A phenylalanine on a β-strand, with tyrosines and a leucine on nearby strands and a polar loop just beyond it, marked this site on a domain of a bacterial histidine kinase. The binder was a nanobody, numbered here sequentially along its chain. All structures and effects on binding came from computation, with none measured in the laboratory.

Target sequence: MYEDRQGNIWFSSEGYGVYRYDGSSLRNYSTKQGLGVLAVQTIHQDREGRMWFGGGGGLYRLEGDTMKQVERNGPWR

Starting nanobody: QVQLQESGGGLVQAGGSLRLSCAVSGITFSLLNLYWYRQAPGKQRELVAIIITSGLGIYADSAKGRFTISRDNTKNTVYLQMDNLKPEDTAVYYCNAERNFRAYWGQGTQVTVSS

A model of the two together, with the target as the first chain:
């Protein structure tokens, strides 16, 4: 579980990707949104406010409403 | 070993209520985030509600205003109170816990809502 600086609460759920709770609505990010890992082990917000998601299948960044794979393999720590 | 055991499912008429329970053993309950999922025939399993360690309940749109998730740390049990049930709520309901990137699942309890 991770709280970002905008107050969103992020959850991972093995097999279902990640969920974002903004205080009123729950949104899922899974393979349909381009997240190629469904066992997310790391959730992080960088200094520029970008959201990063890592697991055994790679590293992903949220861009708008989609996840984009960054060219790195293996679990992000 | 970790066990999650759901109960409280059954047959109910539309507009009725059910309370589901999930008893958890073999792991420290107070450290868990707890989830209810459901799966209707021919559909993907979908999230219904989450209760985090602080006791905050978070709901999918389909559950808001009708369902309430709660926990009792003295009984190692998470609950789903389901009110104003509709036929579209018919599904197998699953209890789920996650800790340290591991998911634990119960076997499910059937809820059937007749029109």
């Amino acid at each position: 579980m991770y709280e970002d600086r905008q107050g969103n609460i992020w959850f991972s759920s093995e097999g279902y990707g990640v969920y974002r709770y903004d205080g009123s609505s729950l949104r899922n990010y899974s393979t349909k949104q381009g997240l190629g890992v469904l066992a997310v082990q790391t959730i992080h917000q960088d200094r520029e406010g970008r959201m990063w998601f890592g697991g055994g299948g790679g590293l992903y960044r949220l861009e708008g409403d989609t996840m984009k794979q960054v060219e790195r393999n293996g679990p992000w720590r | 070993q970790v066990q999650l055991q759901e109960s409280g499912g059954g047959l109910v008429q539309a507009g009725g209520s059910l309370r589901l329970s999930c008893a958890v053993s073999g792991i420290t309950f107070s450290l868990l985030n707890l989830y209810w999922y459901r799966q209707a025939p021919g559909k993907q399993r979908e999230l219904v509600a989450i209760i985090i360690t602080s006791g905050l309940g978070i709901y999918a749109d389909s559950a808001k205003g009708r369902f309430t998730i709660s926990r009792d740390n003295t009984k190692n049990t998470v609950y789903l109170q389901m009110d104003n049930l509709k036929p579209e709520d018919t599904a197998v309901y699953y209890c789920n816990a996650e800790r340290n990137f591991r998911a634990y699942w119960g076997q499910g309890t059937q809820v059937t809502v007749s029109s």

That phenylalanine was target F11, and binder I50 and I58 of CDR2 rested against it. From CDR3, E98 and A103 met the target's S13 and E14, while F101 reached target Q41. The binder's framework contributed too, with Y37, R45 and W105 gathered around target Y16. Each variant was compared with the reference, meaning the best design up to that point.

N33S shortened a CDR1 asparagine that only grazed target M1. The predicted stability of the complex was about the same, and the reference stood. Serine made no lasting contact, suggesting that the original touch was worth little.

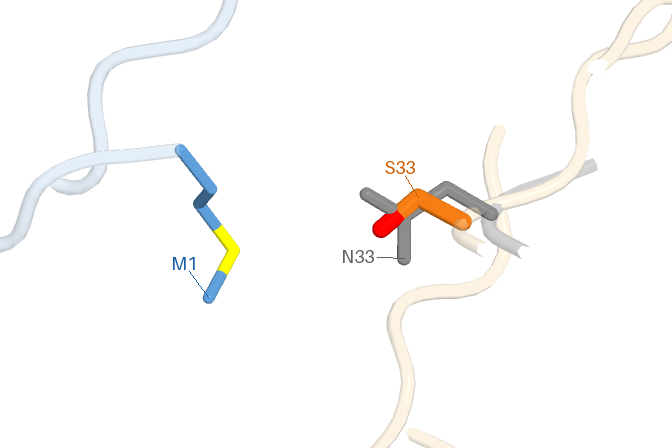
N33S beside target M1, with the old side chain in gray, the new one in orange and target residues in blue. The close-ups each come from a single predicted structure, whose polar contacts are dashed; the discussion ignores those that don't recur across predictions.

A103H replaced a CDR3 alanine that lay against target E14 and hydrogen-bonded to it through its own backbone. This mutation was predicted to stabilize the complex and became the reference. Histidine stayed against E14 and hydrogen-bonded to both the side chain and backbone of target S12. The pose also shifted: binder F101 gained target M1 and T42, while Y37 and L47 lost some contacts. The gain may therefore have reflected both the new bonds and the new seating.

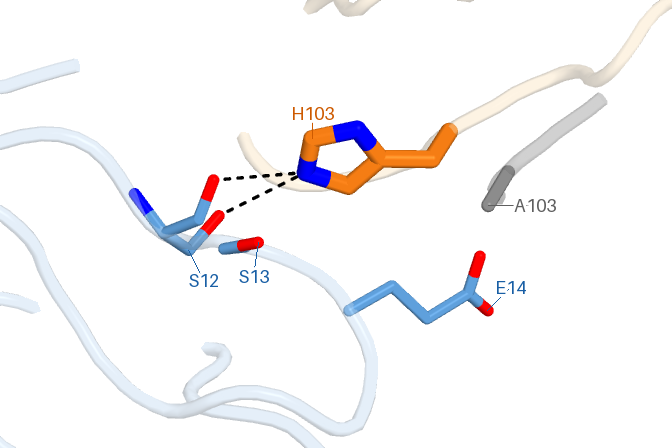
A103H with target S12, S13 and E14.

H103N put an amide in place of that ring, which bonded to target S12 and leaned on E14. The prediction was a less stable complex, so histidine stayed. Asparagine kept the E14 contact but neither bond to S12, probably because it lacked the ring's reach and geometry.

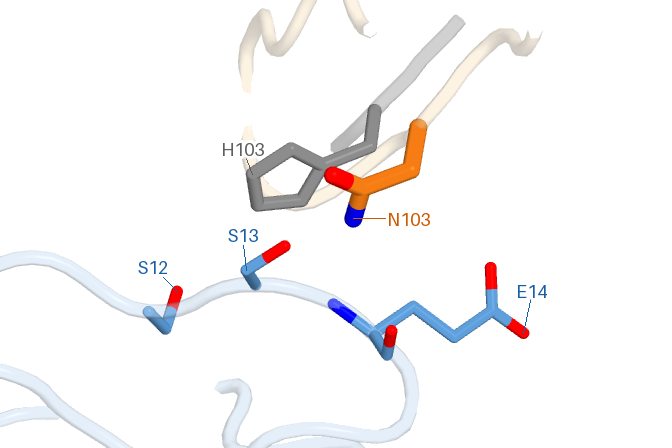
H103N with target S12, S13 and E14.

I50V trimmed one carbon from a CDR2 residue touching target F11. Predicted stability hardly moved, and isoleucine was retained. Valine still met F11, so the extra carbon seemed dispensable.

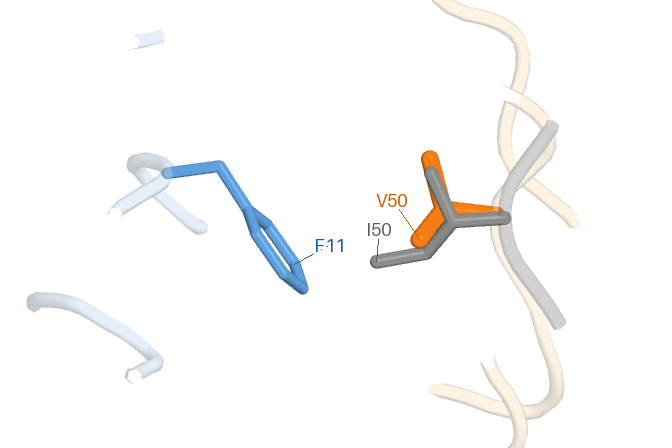
I50V beside target F11.

F101V removed the CDR3 ring that spanned target M1, Q41, T42 and I43. It was predicted to destabilize the complex and was dropped. Valine reached only Q41, and binder H103 lost one of its bonds to target S12. The ring had probably both covered this surface and steadied its own loop.

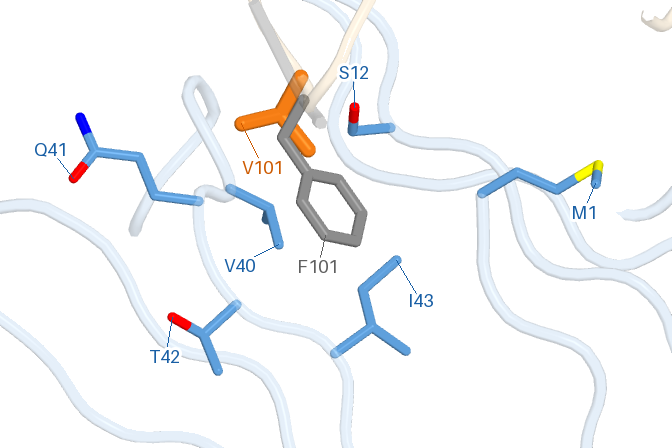
F101V with target M1, S12, V40, Q41, T42 and I43.

I58F enlarged a CDR2 side chain nestled against target F11, Y21 and L26. The complex was predicted to be about as stable as before, and the reference was unchanged. Phenylalanine kept F11 and Y21 but traded L26 for target I9, while several binder contacts with target M1 disappeared. Gains and losses apparently balanced.

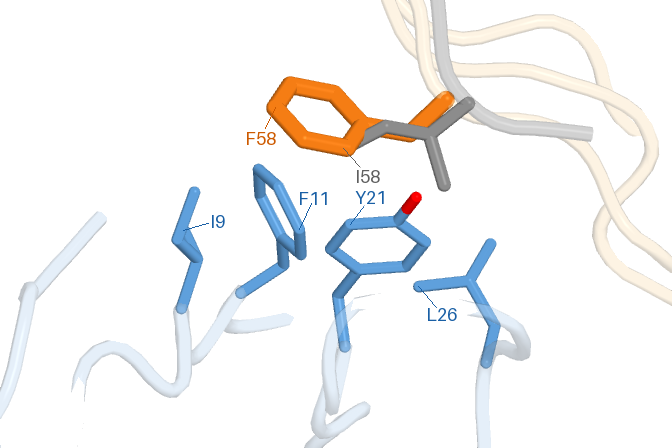
I58F among target I9, F11, Y21 and L26.

F101Y added a hydroxyl to the ring lying across target M1, Q41, T42 and I43. A more stable complex was predicted, and this variant became the reference. Tyrosine preserved those contacts and added a hydrogen bond to the backbone of I43, the likely source of the gain.

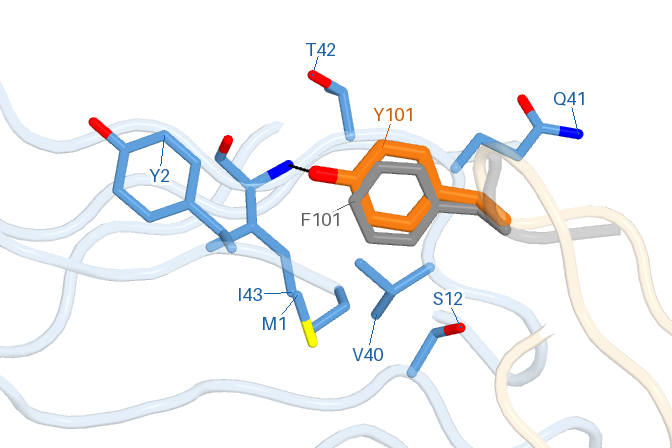
F101Y with target M1, Y2, S12 and V40 through I43.

L31E introduced a charge at a CDR1 position with no lasting target contact. It left predicted stability essentially unchanged and was not kept. Glutamate found no partner on the target either.

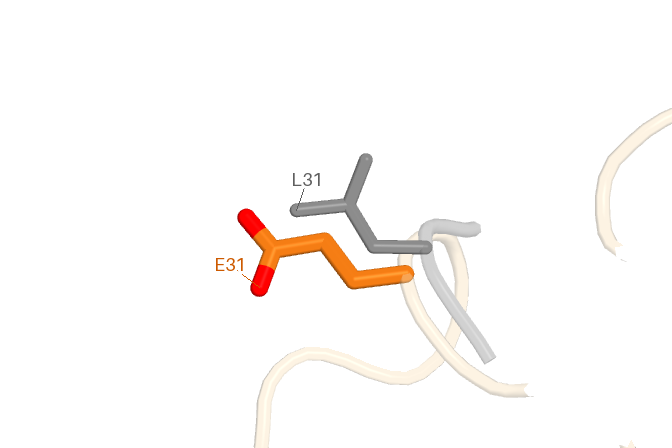
L31E, with no target residue near enough to draw.

N33A removed the CDR1 amide, which in this reference rested on target M1. No real change in stability was predicted, so asparagine remained. Alanine fell out of contact, again implying that the amide contributed little.

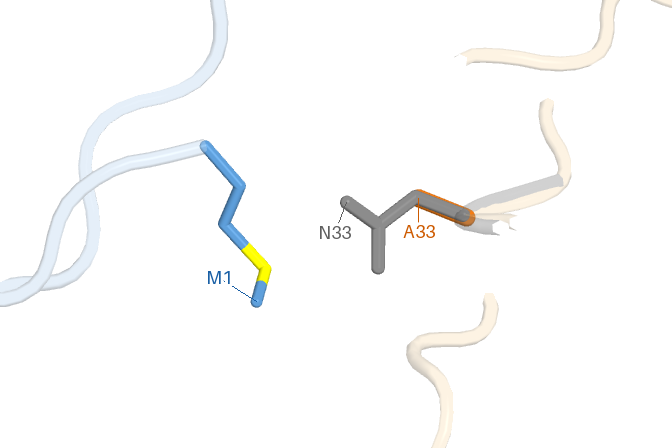
N33A beside target M1.

I58G stripped away the side chain contacting target F11, Y21 and L26. This was predicted to destabilize the complex greatly, and it was discarded. Glycine only brushed Y21 and L26, and binder I52 lost hold of F11. Although binder L47 picked up F11 and L26, it apparently could not replace the nonpolar bulk that isoleucine or phenylalanine supplied.

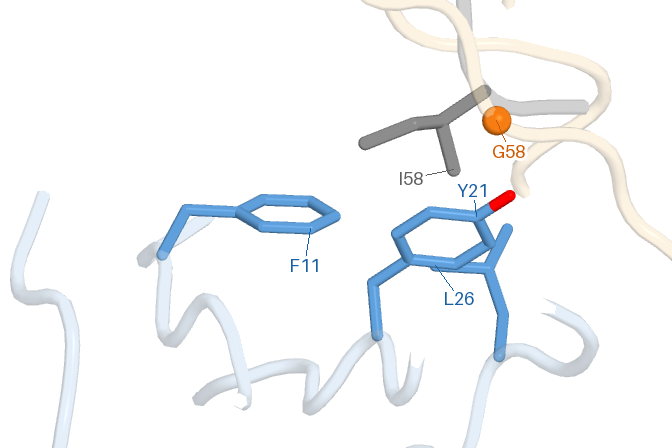
I58G with target F11, Y21 and L26.

N33L exchanged the asparagine against target M1 for a nonpolar residue of similar size. The mutation was predicted to stabilize the complex and joined A103H and F101Y in the reference. Leucine touched both M1 and target F11, and elsewhere binder I50 gained target L26 and binder E98 bonded to target S12. Since serine and alanine had changed little, the benefit probably came from extending the hydrophobic cluster around F11 rather than from losing the amide.

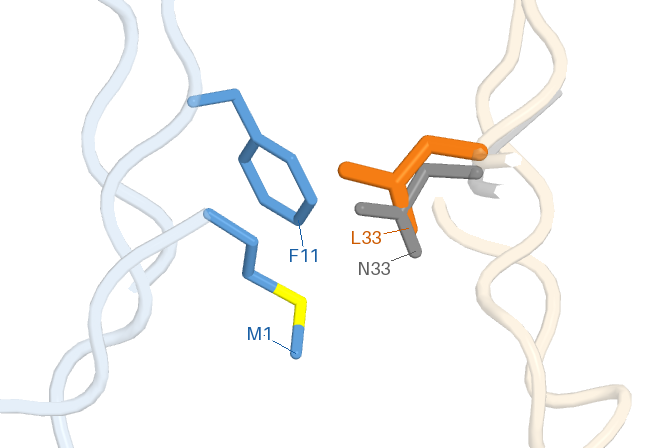
N33L with target M1 and F11.

I50Y placed a large ring where isoleucine touched target F11 and L26. Strong destabilization was predicted, and isoleucine stayed. The variant could not be placed reliably on the target, so its contacts were unknown. Given that valine had been tolerated, crowding was a plausible cause.

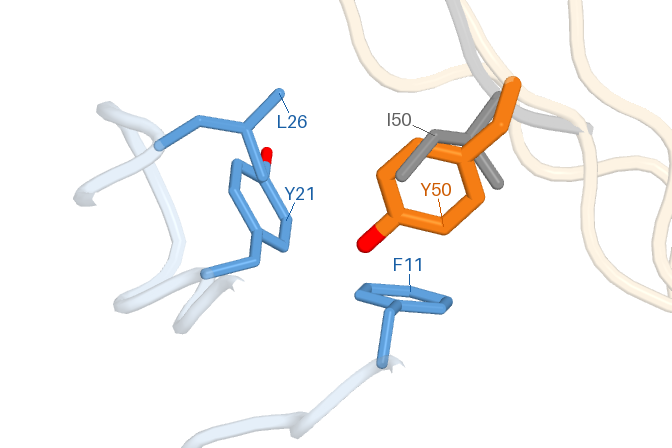
I50Y laid onto the earlier design's pose, with target F11, Y21 and L26.

L56M altered a CDR2 leucine that had no persistent contact with the target. Predicted stability was much the same, and the reference held. Methionine just skimmed target I9, apparently too lightly to matter.

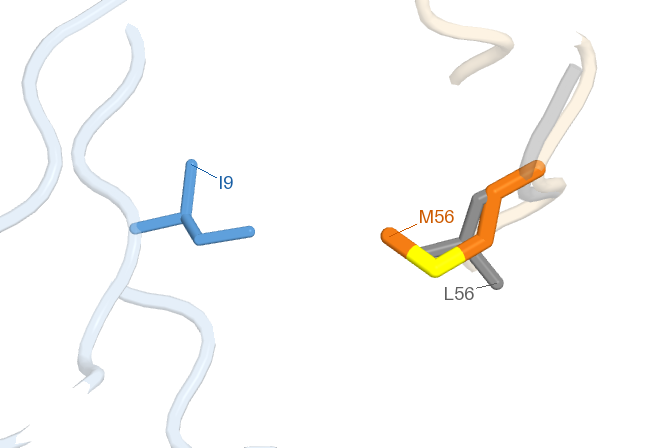
L56M near target I9.

L34F enlarged a CDR1 residue that did not engage the target. It was predicted neither to stabilize nor to destabilize the complex appreciably, and was set aside. Phenylalanine likewise stayed out of the interface.

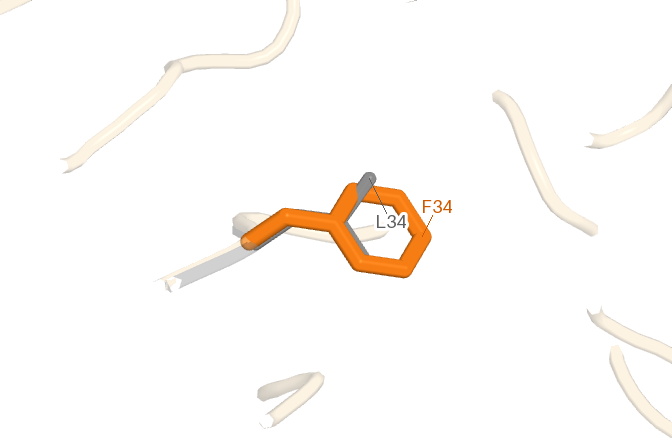
L34F, with no target residue near enough to draw.

T28I made a CDR1 position without regular target contact more hydrophobic. The predicted effect on stability was negligible, so threonine remained. Isoleucine had no target surface to bury itself against.

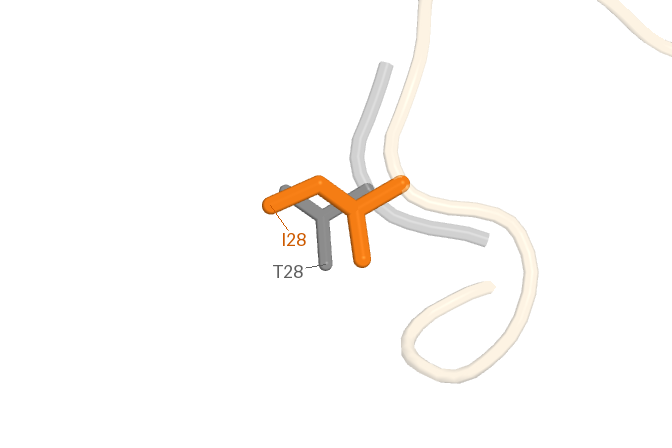
T28I, with no target residue near enough to draw.

I52W brought the largest side chain to a CDR2 position touching target M1 and F11. The complex was predicted to be far less stable, and the mutation was rejected. No trustworthy binding arrangement emerged; the indole may have been too bulky for the space beside F11.

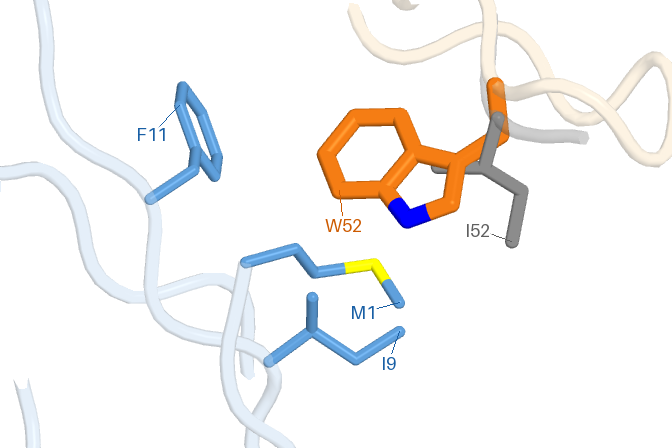
I52W with target M1, I9 and F11.

H103R substituted a long cation for the histidine that bonded to target S12 and lay along S13 and E14. It was predicted to destabilize the complex severely, leaving the reference in place. The pose became uncertain, so no contacts could be assigned. Although E14 offered an opposite charge, arginine may not have fitted where the compact ring did.

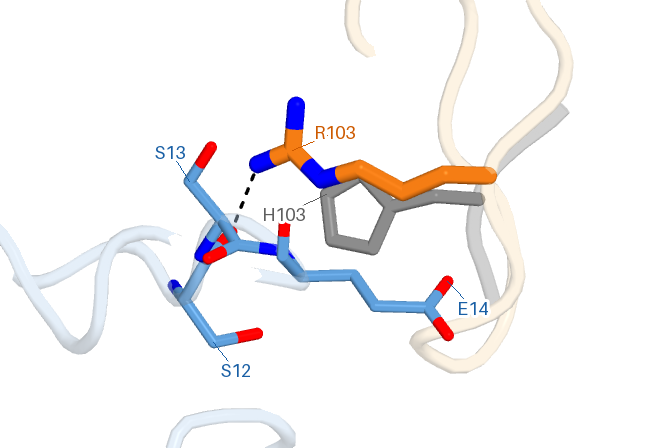
H103R with target S12, S13 and E14.

Y101N swapped in a small amide for the tyrosine that covered target S12, Q41, T42 and I43 and bonded to the I43 backbone. A large loss of stability was predicted, and tyrosine was kept. This variant had no dependable pose either. Together with the valine result, it suggested that the position needed a broad ring, for which hydrogen-bonding ability was no substitute.

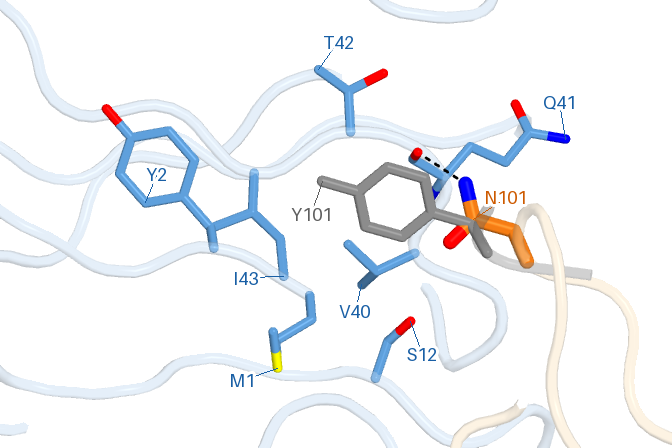
Y101N with target M1, Y2, S12 and V40 through I43.

H103D put an acid in place of the histidine beside target S12, S13 and E14. This mutation was predicted to destabilize the complex sharply and was not adopted. Aspartate bonded to the E14 backbone, but it lost the bond to S12 and brought its negative charge close to that of E14. Binder E98 also let go of S12. Repulsion and the lost bonds probably both contributed.

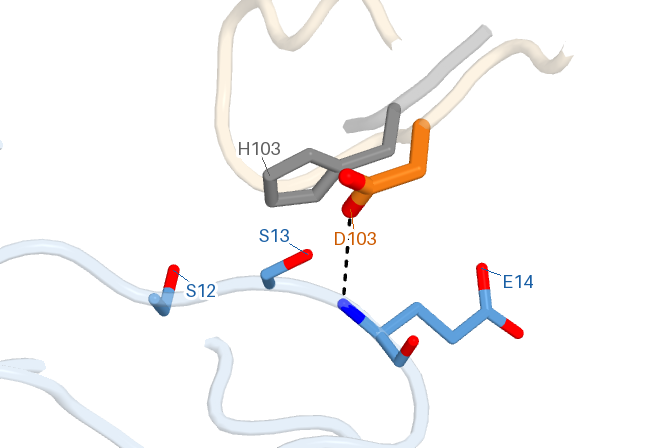
H103D with target S12, S13 and E14.

The best design overall carried N33L, F101Y and A103H. It was predicted to form a far more stable complex than the starting nanobody, with moderate confidence in the modelled interface.

Final nanobody: QVQLQESGGGLVQAGGSLRLSCAVSGITFSLLLLYWYRQAPGKQRELVAIIITSGLGIYADSAKGRFTISRDNTKNTVYLQMDNLKPEDTAVYYCNAERNYRHYWGQGTQVTVSS

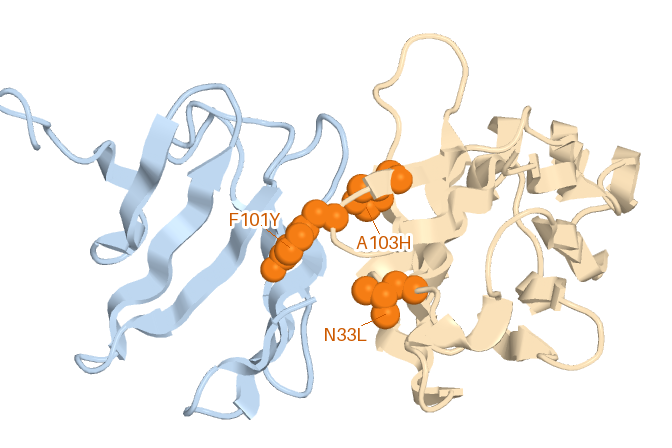
The whole final complex, with the target in pale blue, the binder in pale orange and side chains that differ from the start as orange spheres.

For this target, the predictions favored a close-fitting nonpolar cluster around its F11, extending to M1, Y21 and L26. On the binder, that meant leucine at 33, isoleucine or valine at 50, isoleucine at 52, and isoleucine or phenylalanine at 58. In CDR3 they favored an aromatic ring at 101, preferably tyrosine for its bond to the target I43 backbone, and histidine at 103 to bond with target S12 while lying along S13 and E14. Framework contacts with target Y16, Y19 and S24 completed the interface, though those binder residues were never varied.

The predictions disfavored large rings at binder positions 50 and 52, an emptied position 58, small side chains at 101, and asparagine, arginine or aspartate at 103, where an acid sat close to target E14. The mutations tried at binder positions 28, 31, 34 and 56, which made little or no target contact, offered no predicted benefit.